The target was a MoaD/ThiS family protein from Actinomycetes, possibly a single domain of it. The site spanned helix, strand and loop, mixing exposed hydrophobic side chains with charged ones.

Target sequence: MDTTSVRVRYWAGAEAAAGVQTEDLDVSGANPVTVGHVRRAALAAHPTMGDVLARCSALADGRRLDDDAVVAEGVTVELLPPFAGG

Starting nanobody (VHH): QVQLVESGGGLVQAGGSLRLSCAASGSISSMLDLGWYRQAPGKQREVVATSTSDGRTYYADSVKGRFTISRDNDKNTVDLQMNNLKPEDTADYYCRALNLDEDDEIYEYWGQGTQVTVSS

Co-folded model of the target and the binder:
Amino acid sequence: MDTTSVRVRYWAGAEAAAGVQTEDLDVSGANPVTVGHVRRAALAAHPTMGDVLARCSALADGRRLDDDAVVAEGVTVELLPPFAGG
Amino acid sequence: QVQLVESGGGLVQAGGSLRLSCAASGSISSMLDLGWYRQAPGKQREVVATSTSDGRTYYADSVKGRFTISRDNDKNTVDLQMNNLKPEDTADYYCRALNLDEDDEIYEYWGQGTQVTVSS
């Protein structure tokens, strides 16, 4: 039984587009699980997010992650739409 | 610390308009995102509209075409213009500011809220 899931949290405009603040996304079949797998699972759950989701930065444990970065079990992925630099 | 103070709530007839304003004690030009959220009795707080520092805006589906968020960095405010109000828009409305620290930790600051009641 493949039961792999990843907790995601949507911020700001990503939250508005998703219609939910947090959820567990099914990433079954991925080994290792990457940010790219999580982004694709989020899109499958929220097809209307398309452009917003593609432009989100992914953060975990205070670090920005590229799509090929591995997501460890139990780690929440934060999805933030682009902001102007701060 | 940023302090946020909402104003402009009140009682309004369905179909009417109301403008909420949120004044910040710190510069909003340094905030990555400013937004309006609402919470109706017995419901979870939900996003209504957000505005990024570079001018992008996002709206919940239920308010698109009726509500407009605007920032004024010179006046240090973020406003929500609410048109064609419906009874289901009745809620406490909260201003929220969002930023990241140098370690990419997310910070939120919330106002204490302003009540909007839309009577039919």
């Amino acid at each position: 039984m493949d039961t792999t899931s990843v907790r995601v949290r949507y911020w700001a405009g990503a939250e508005a587009a998703a219609g939910v603040q947090t959820e567990d996304l099914d990433v079954s079949g991925a080994n290792p699980v990457t940010v790219g797998h999580v982004r694709r699972a989020a899109l499958a759950a929220h097809p209307t997010m398309g452009d917003v989701l593609a432009r989100c930065s992914a953060l975990a444990d205070g670090r920005r992650l590229d799509d090929d970065a591995v997501v460890a079990e139990g780690v929440t992925v934060e999805l933030l739409p682009p902001f102007a630099g701060g | 610390q940023v302090q946020l103070v909402e104003s402009g709530g009140g009682l309004v007839q369905a179909g009417g308009s109301l403008r909420l304003s949120c004044a910040a004690s710190g510069s909003i030009s340094s905030m990555l995102d400013l937004g309006w959220y609402r919470q109706a009795p017995g419901k979870q707080r939900e996003v209504v509209a957000t505005s990024t520092s570079d001018g992008r805006t996002y709206y919940a589906d239920s308010v698109k075409g009726r509500f407009t968020i605007s920032r004024d960095n010179d006046k240090n405010t973020v406003d929500l213009q609410m048109n064609n109000l419906k009874p289901e828009d009745t809620a406490d409305y909260y201003c929220r500011a969002l930023n990241l620290d140098e370690d990419d930790e997310i910070y939120e600051y919330w106002g204490q809220g302003t009540q909007v009641t839309v009577s039919s």

Numbering runs sequentially along each chain rather than by an antibody scheme. All structures and outcomes here were computed, and no affinity was measured.

At the start, the binder's CDR1 lay against target A12 and F83, while CDR2 reached from A12 and G13 to V52, R55 and the P82–A84 loop. CDR3 covered W11, R64, E78, L80 and F83, and the framework met E15 and A16. Each candidate was built on and compared with the baseline, the best design up to that point.

The effect of the CDR1 swap L32I on predicted binding was an improvement. The leucine had touched only target F83, whereas isoleucine also reached L80, suggesting that its branching suited this hydrophobic patch. Binder D54 and L100 also settled against F83, although D33 left it, D54 left A84, and R56 lost its hydrogen bond to the target's P82 backbone. I32 entered the baseline.

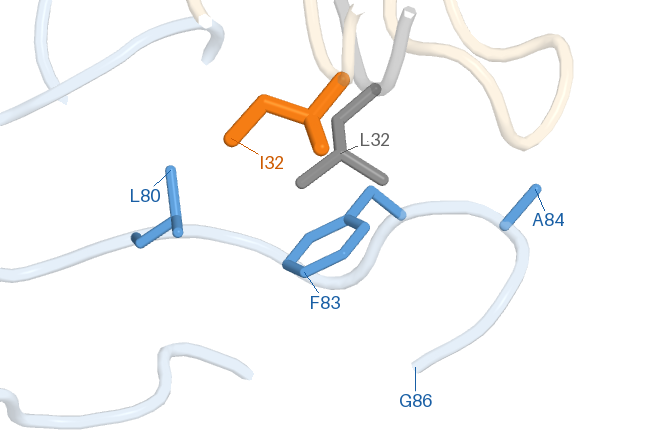
L32I near target L80, F83, A84 and G86, with the old side chain gray, the new one orange and target residues blue. Only one of the repeated predictions is pictured each time, with dashes for its possible hydrogen bonds; the discussion ignores those that don't recur across predictions.

D103L, in CDR3, left the nanobody a much weaker binder in the prediction. The aspartate had only grazed target G62, yet with leucine no reliable complex emerged. So marginal a contact does not explain the loss, though an exposed loop position may prefer a charged residue.

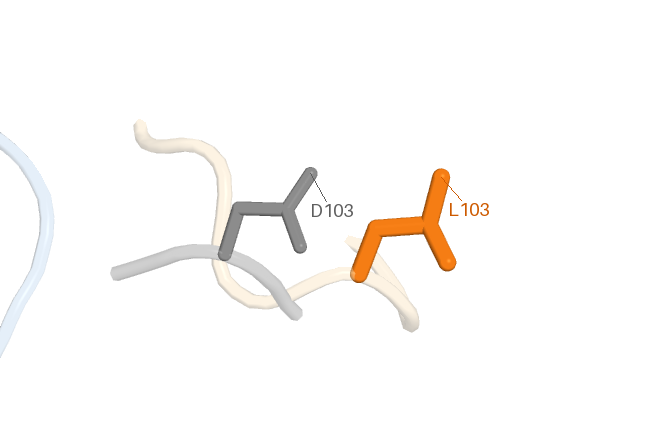
D103L laid onto the earlier design's pose, with no target residue close enough to draw.

Following I106V in CDR3, predicted binding was reduced. Isoleucine had spanned target W11, L59 and E78, but valine kept only W11. It was probably too short to bridge these strand residues.

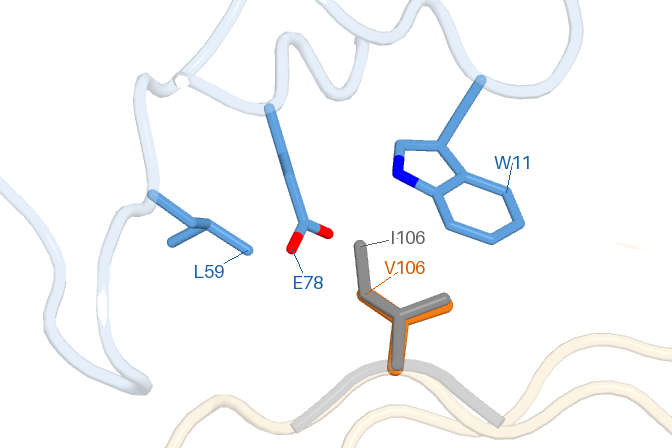
I106V with target W11, L59 and E78.

The modelled effect of L100N, also in CDR3, was a large reduction in binding. Leucine had rested on target F83, and the asparagine candidate could not be placed with confidence. A polar amide was presumably a poor substitute against that ring.

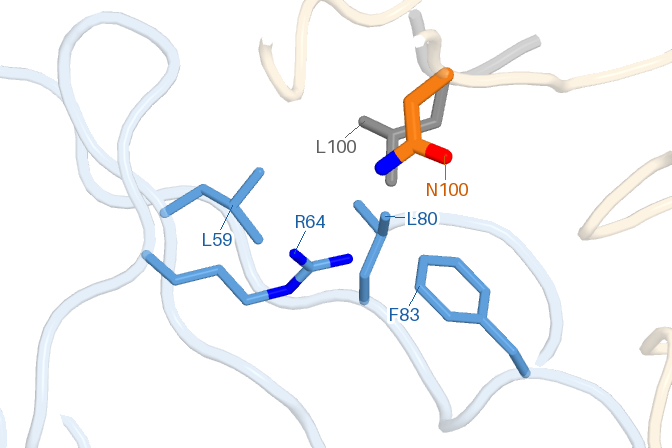
L100N with target L59, R64, L80 and F83.

Together, the CDR3 swaps D101S and D104Y made a stronger predicted binder. Position 101 had no persistent target contact before or after. D104 had lain against target L59 and G62 and formed a salt bridge with R64; tyrosine gave up the bridge but packed along L59, G62, R63 and R64. Broader coverage by the ring is a plausible explanation, though neither swap was tested alone. Both joined the baseline.

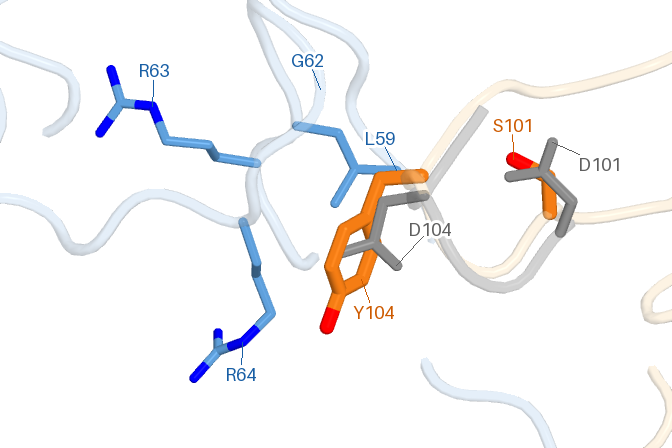
D104Y and D101S with target L59, G62, R63 and R64.

After T52S in CDR2, computed binding was enhanced. Threonine had leaned on target F83, whereas serine hydrogen-bonded to the backbone of P82. Losing the methyl may have freed the hydroxyl to approach the main chain. S52 was carried forward.

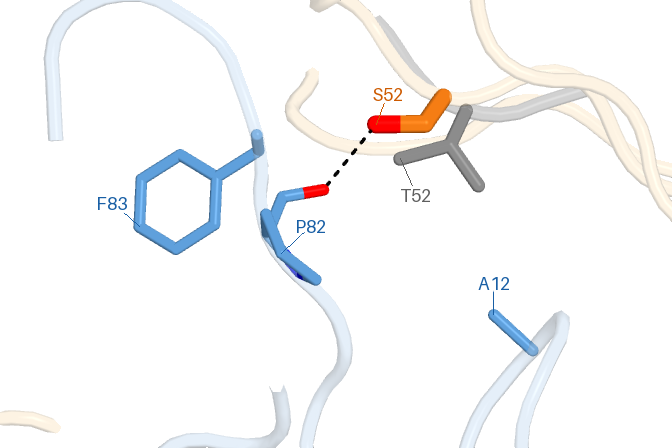
T52S with target A12, P82 and F83.

Judged against this baseline, the CDR2 swap D54N brought a large drop in predicted binding. The aspartate had packed on target F83, and asparagine yielded no dependable pose. Their similar shapes point to a role for the carboxylate, although the contacts showed no charged partner.

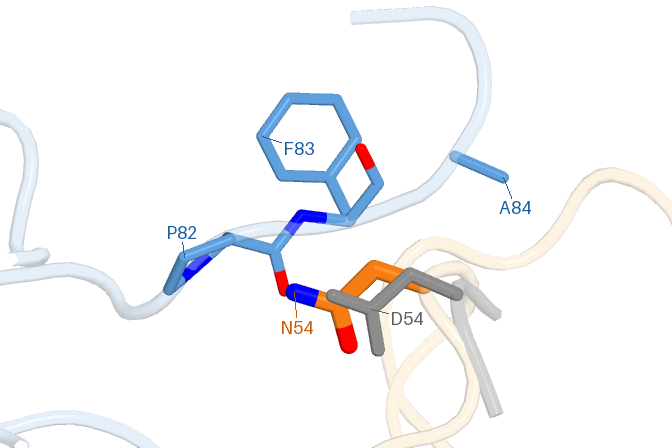
D54N laid onto the earlier design's pose, with target P82, F83 and A84.

T50W in CDR2 with D103Q in CDR3 gave a much weaker modelled binder. T50 had sat on target A12, and D103 had brushed G62 and R63; with both changed, the binding mode became uncertain. Tryptophan may have crowded A12, but position 103 had already proved sensitive, so either swap could have been responsible.

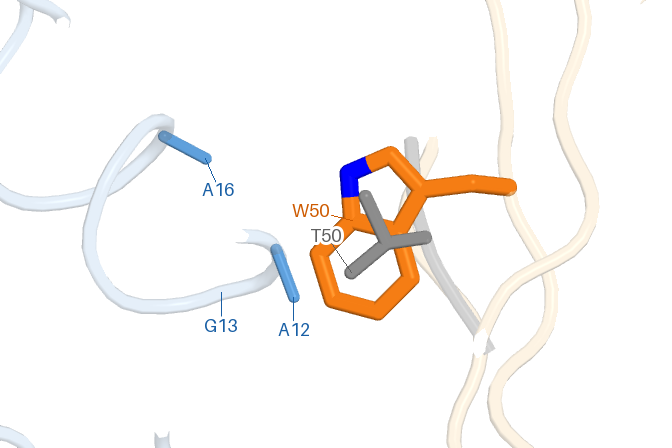
T50W with target A12, G13 and A16.

Following R56I in CDR2 and the CDR3 reversion Y104D, predicted binding was reduced. R56 had packed against target R55 despite their like charges, and isoleucine removed the repulsion but made no lasting contact. D104 still touched target L59, G62 and R63 and regained its R64 salt bridge, while binder E108 formed one with target R9. These charge pairs apparently did not offset losing the arginine, the tyrosine or both.

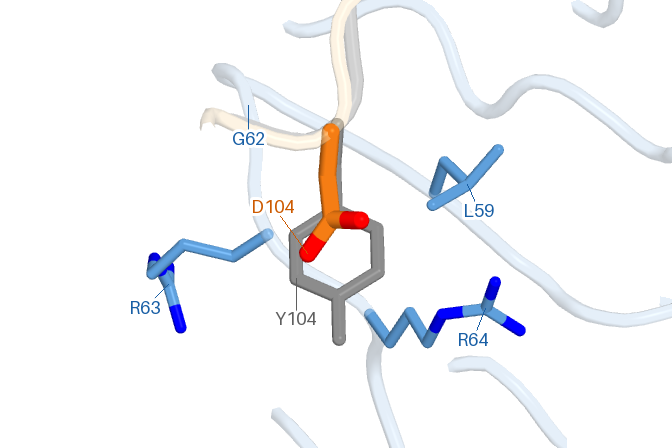
Y104D with target L59, G62, R63 and R64.

The combined effect of I32T in CDR1 and L100I in CDR3 was a steep fall in computed binding. Position 32 kept target F83 but lost L80, while position 100 kept F83 and picked up L80. Farther away, binder Y58 left V52, Y104 left G62 and R63, and E108 paired with target R9. The interface seemed to have shifted, and the blame cannot be assigned to either swap.

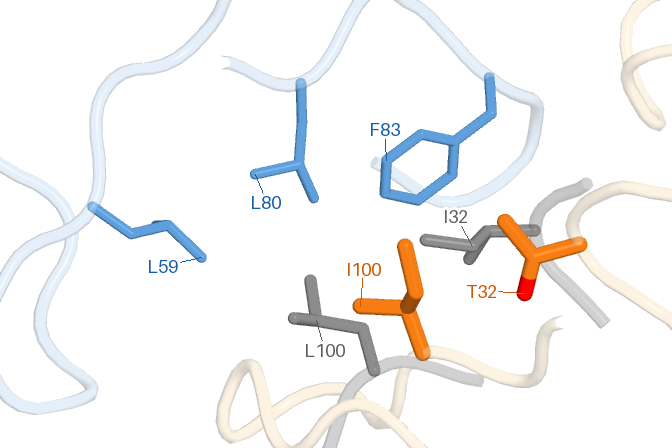
L100I and I32T with target L59, L80 and F83.

E108I, in CDR3, left the nanobody a far weaker predicted binder. Glutamate had lain against target W11, and isoleucine produced no convincing complex. Hydrophobicity alone was apparently not what that contact needed.

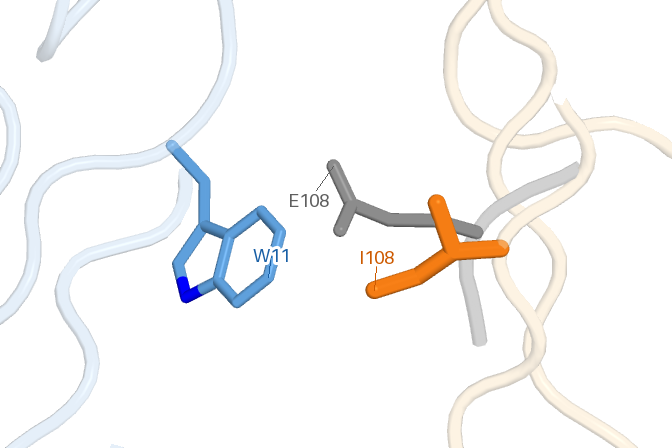
E108I laid onto the earlier design's pose, with target W11.

With T50K in CDR2, modelled binding was sharply reduced. Threonine's contact with target A12 gave way to an uncertain pose. Like the earlier tryptophan, lysine is much larger than threonine, which suggests there was little room here.

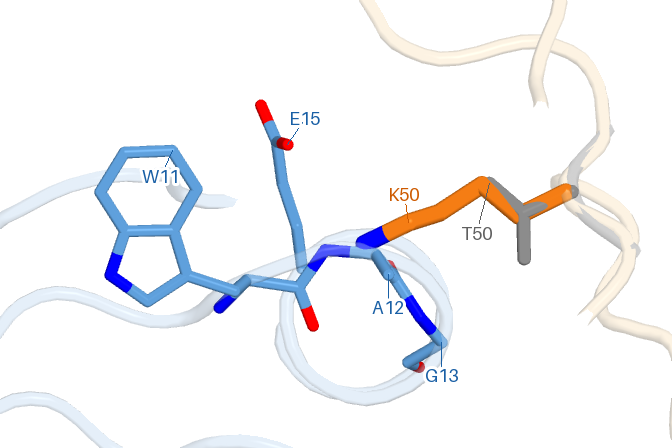
T50K laid onto the earlier design's pose, with target W11, A12, G13 and E15.

The predicted effect of the CDR2 swap S53R was a large reduction in binding. Serine had hydrogen-bonded to the backbone of target A84, and the arginine candidate had no well-defined placement. A long, charged side chain probably could not reproduce that short-range bond.

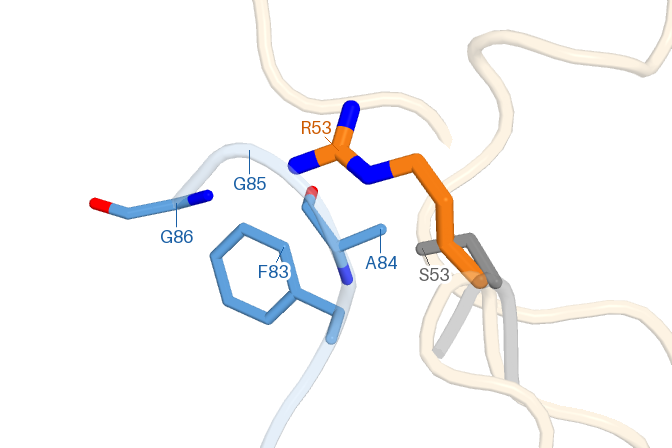
S53R laid onto the earlier design's pose, with target F83, A84, G85 and G86.

Y58F, also in CDR2, made a weaker binder in the calculation. Both rings packed on target G13 and V52, so the contacts do not reveal why the hydroxyl mattered.

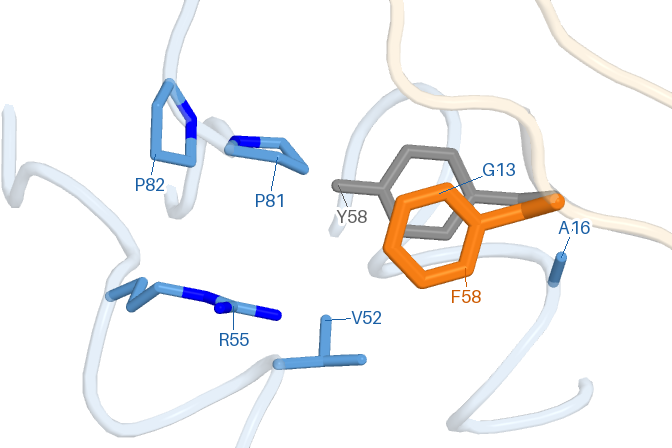
Y58F with target G13, A16, V52, R55, P81 and P82.

Following E108Q in CDR3, predicted binding was greatly reduced. Glutamine nearly matches the shape of the glutamate that lay on target W11, yet it gave no trustworthy pose. Taken with E108I, this implicates the negative charge. Target R9 is a conceivable partner, but that salt bridge appeared only in candidates that fared worse than the baseline.

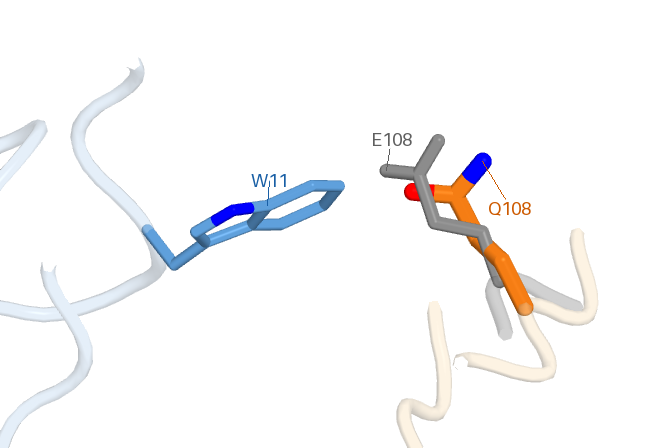
E108Q laid onto the earlier design's pose, with target W11.

The effect of D54Y in CDR2 was a large loss of modelled binding. An aromatic replaced the aspartate beside target F83, and the complex could no longer be predicted reliably. Since asparagine had done similar damage, the missing carboxylate is a better explanation than bulk alone.

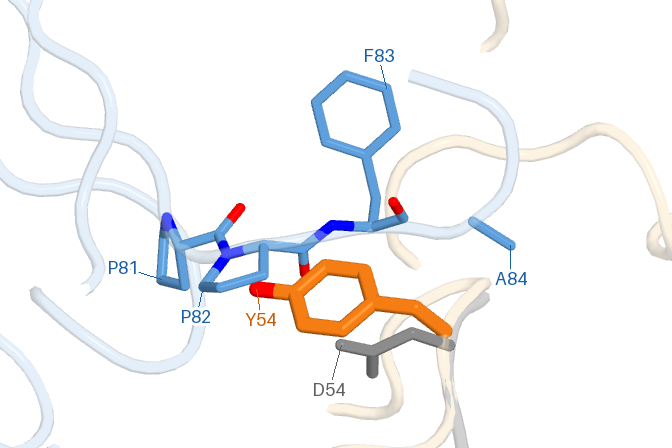
D54Y laid onto the earlier design's pose, with target P81, P82, F83 and A84.

The best design overall carried L32I, T52S, D101S and D104Y. It was predicted to bind far better than the starting nanobody, with a confidently modelled interface.

Final sequence: QVQLVESGGGLVQAGGSLRLSCAASGSISSMIDLGWYRQAPGKQREVVATSSSDGRTYYADSVKGRFTISRDNDKNTVDLQMNNLKPEDTADYYCRALNLSEDYEIYEYWGQGTQVTVSS

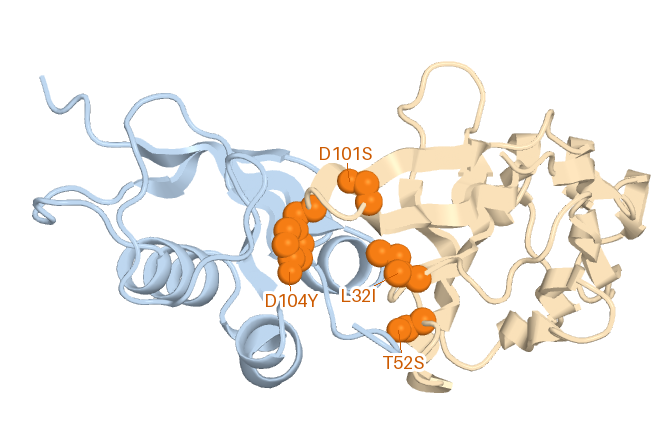
The final complex, with the target pale blue, the binder pale orange and side chains that differ from the start shown as orange spheres.

For this target, the predictions favor hydrophobic cover over W11, L59, L80 and F83. On the binder, that means isoleucine at 32, leucine at 100 and the full reach of isoleucine at 106. They favor serines at 52 and 53 to bond with the target's P82 and A84 backbone, a compact threonine at 50 against A12, and tyrosine at 58 over G13 and V52. Tyrosine at 104 along the target's G62–R64 loop and arginine at 56 also look worth keeping, though both were judged only in paired swaps. Binder D33, Y37, V47 and L98 contributed contacts, including Y37's hydrogen bond to target E15, but were never varied.

The predictions argue against bulk at binder positions 50 and 53, a polar amide at 100, a shorter side chain at 106, and trading packing for salt bridges. They also favor retaining the binder's acidic D54, D103 and E108, since every candidate that replaced one fared far worse, even though their contacts gave little warning.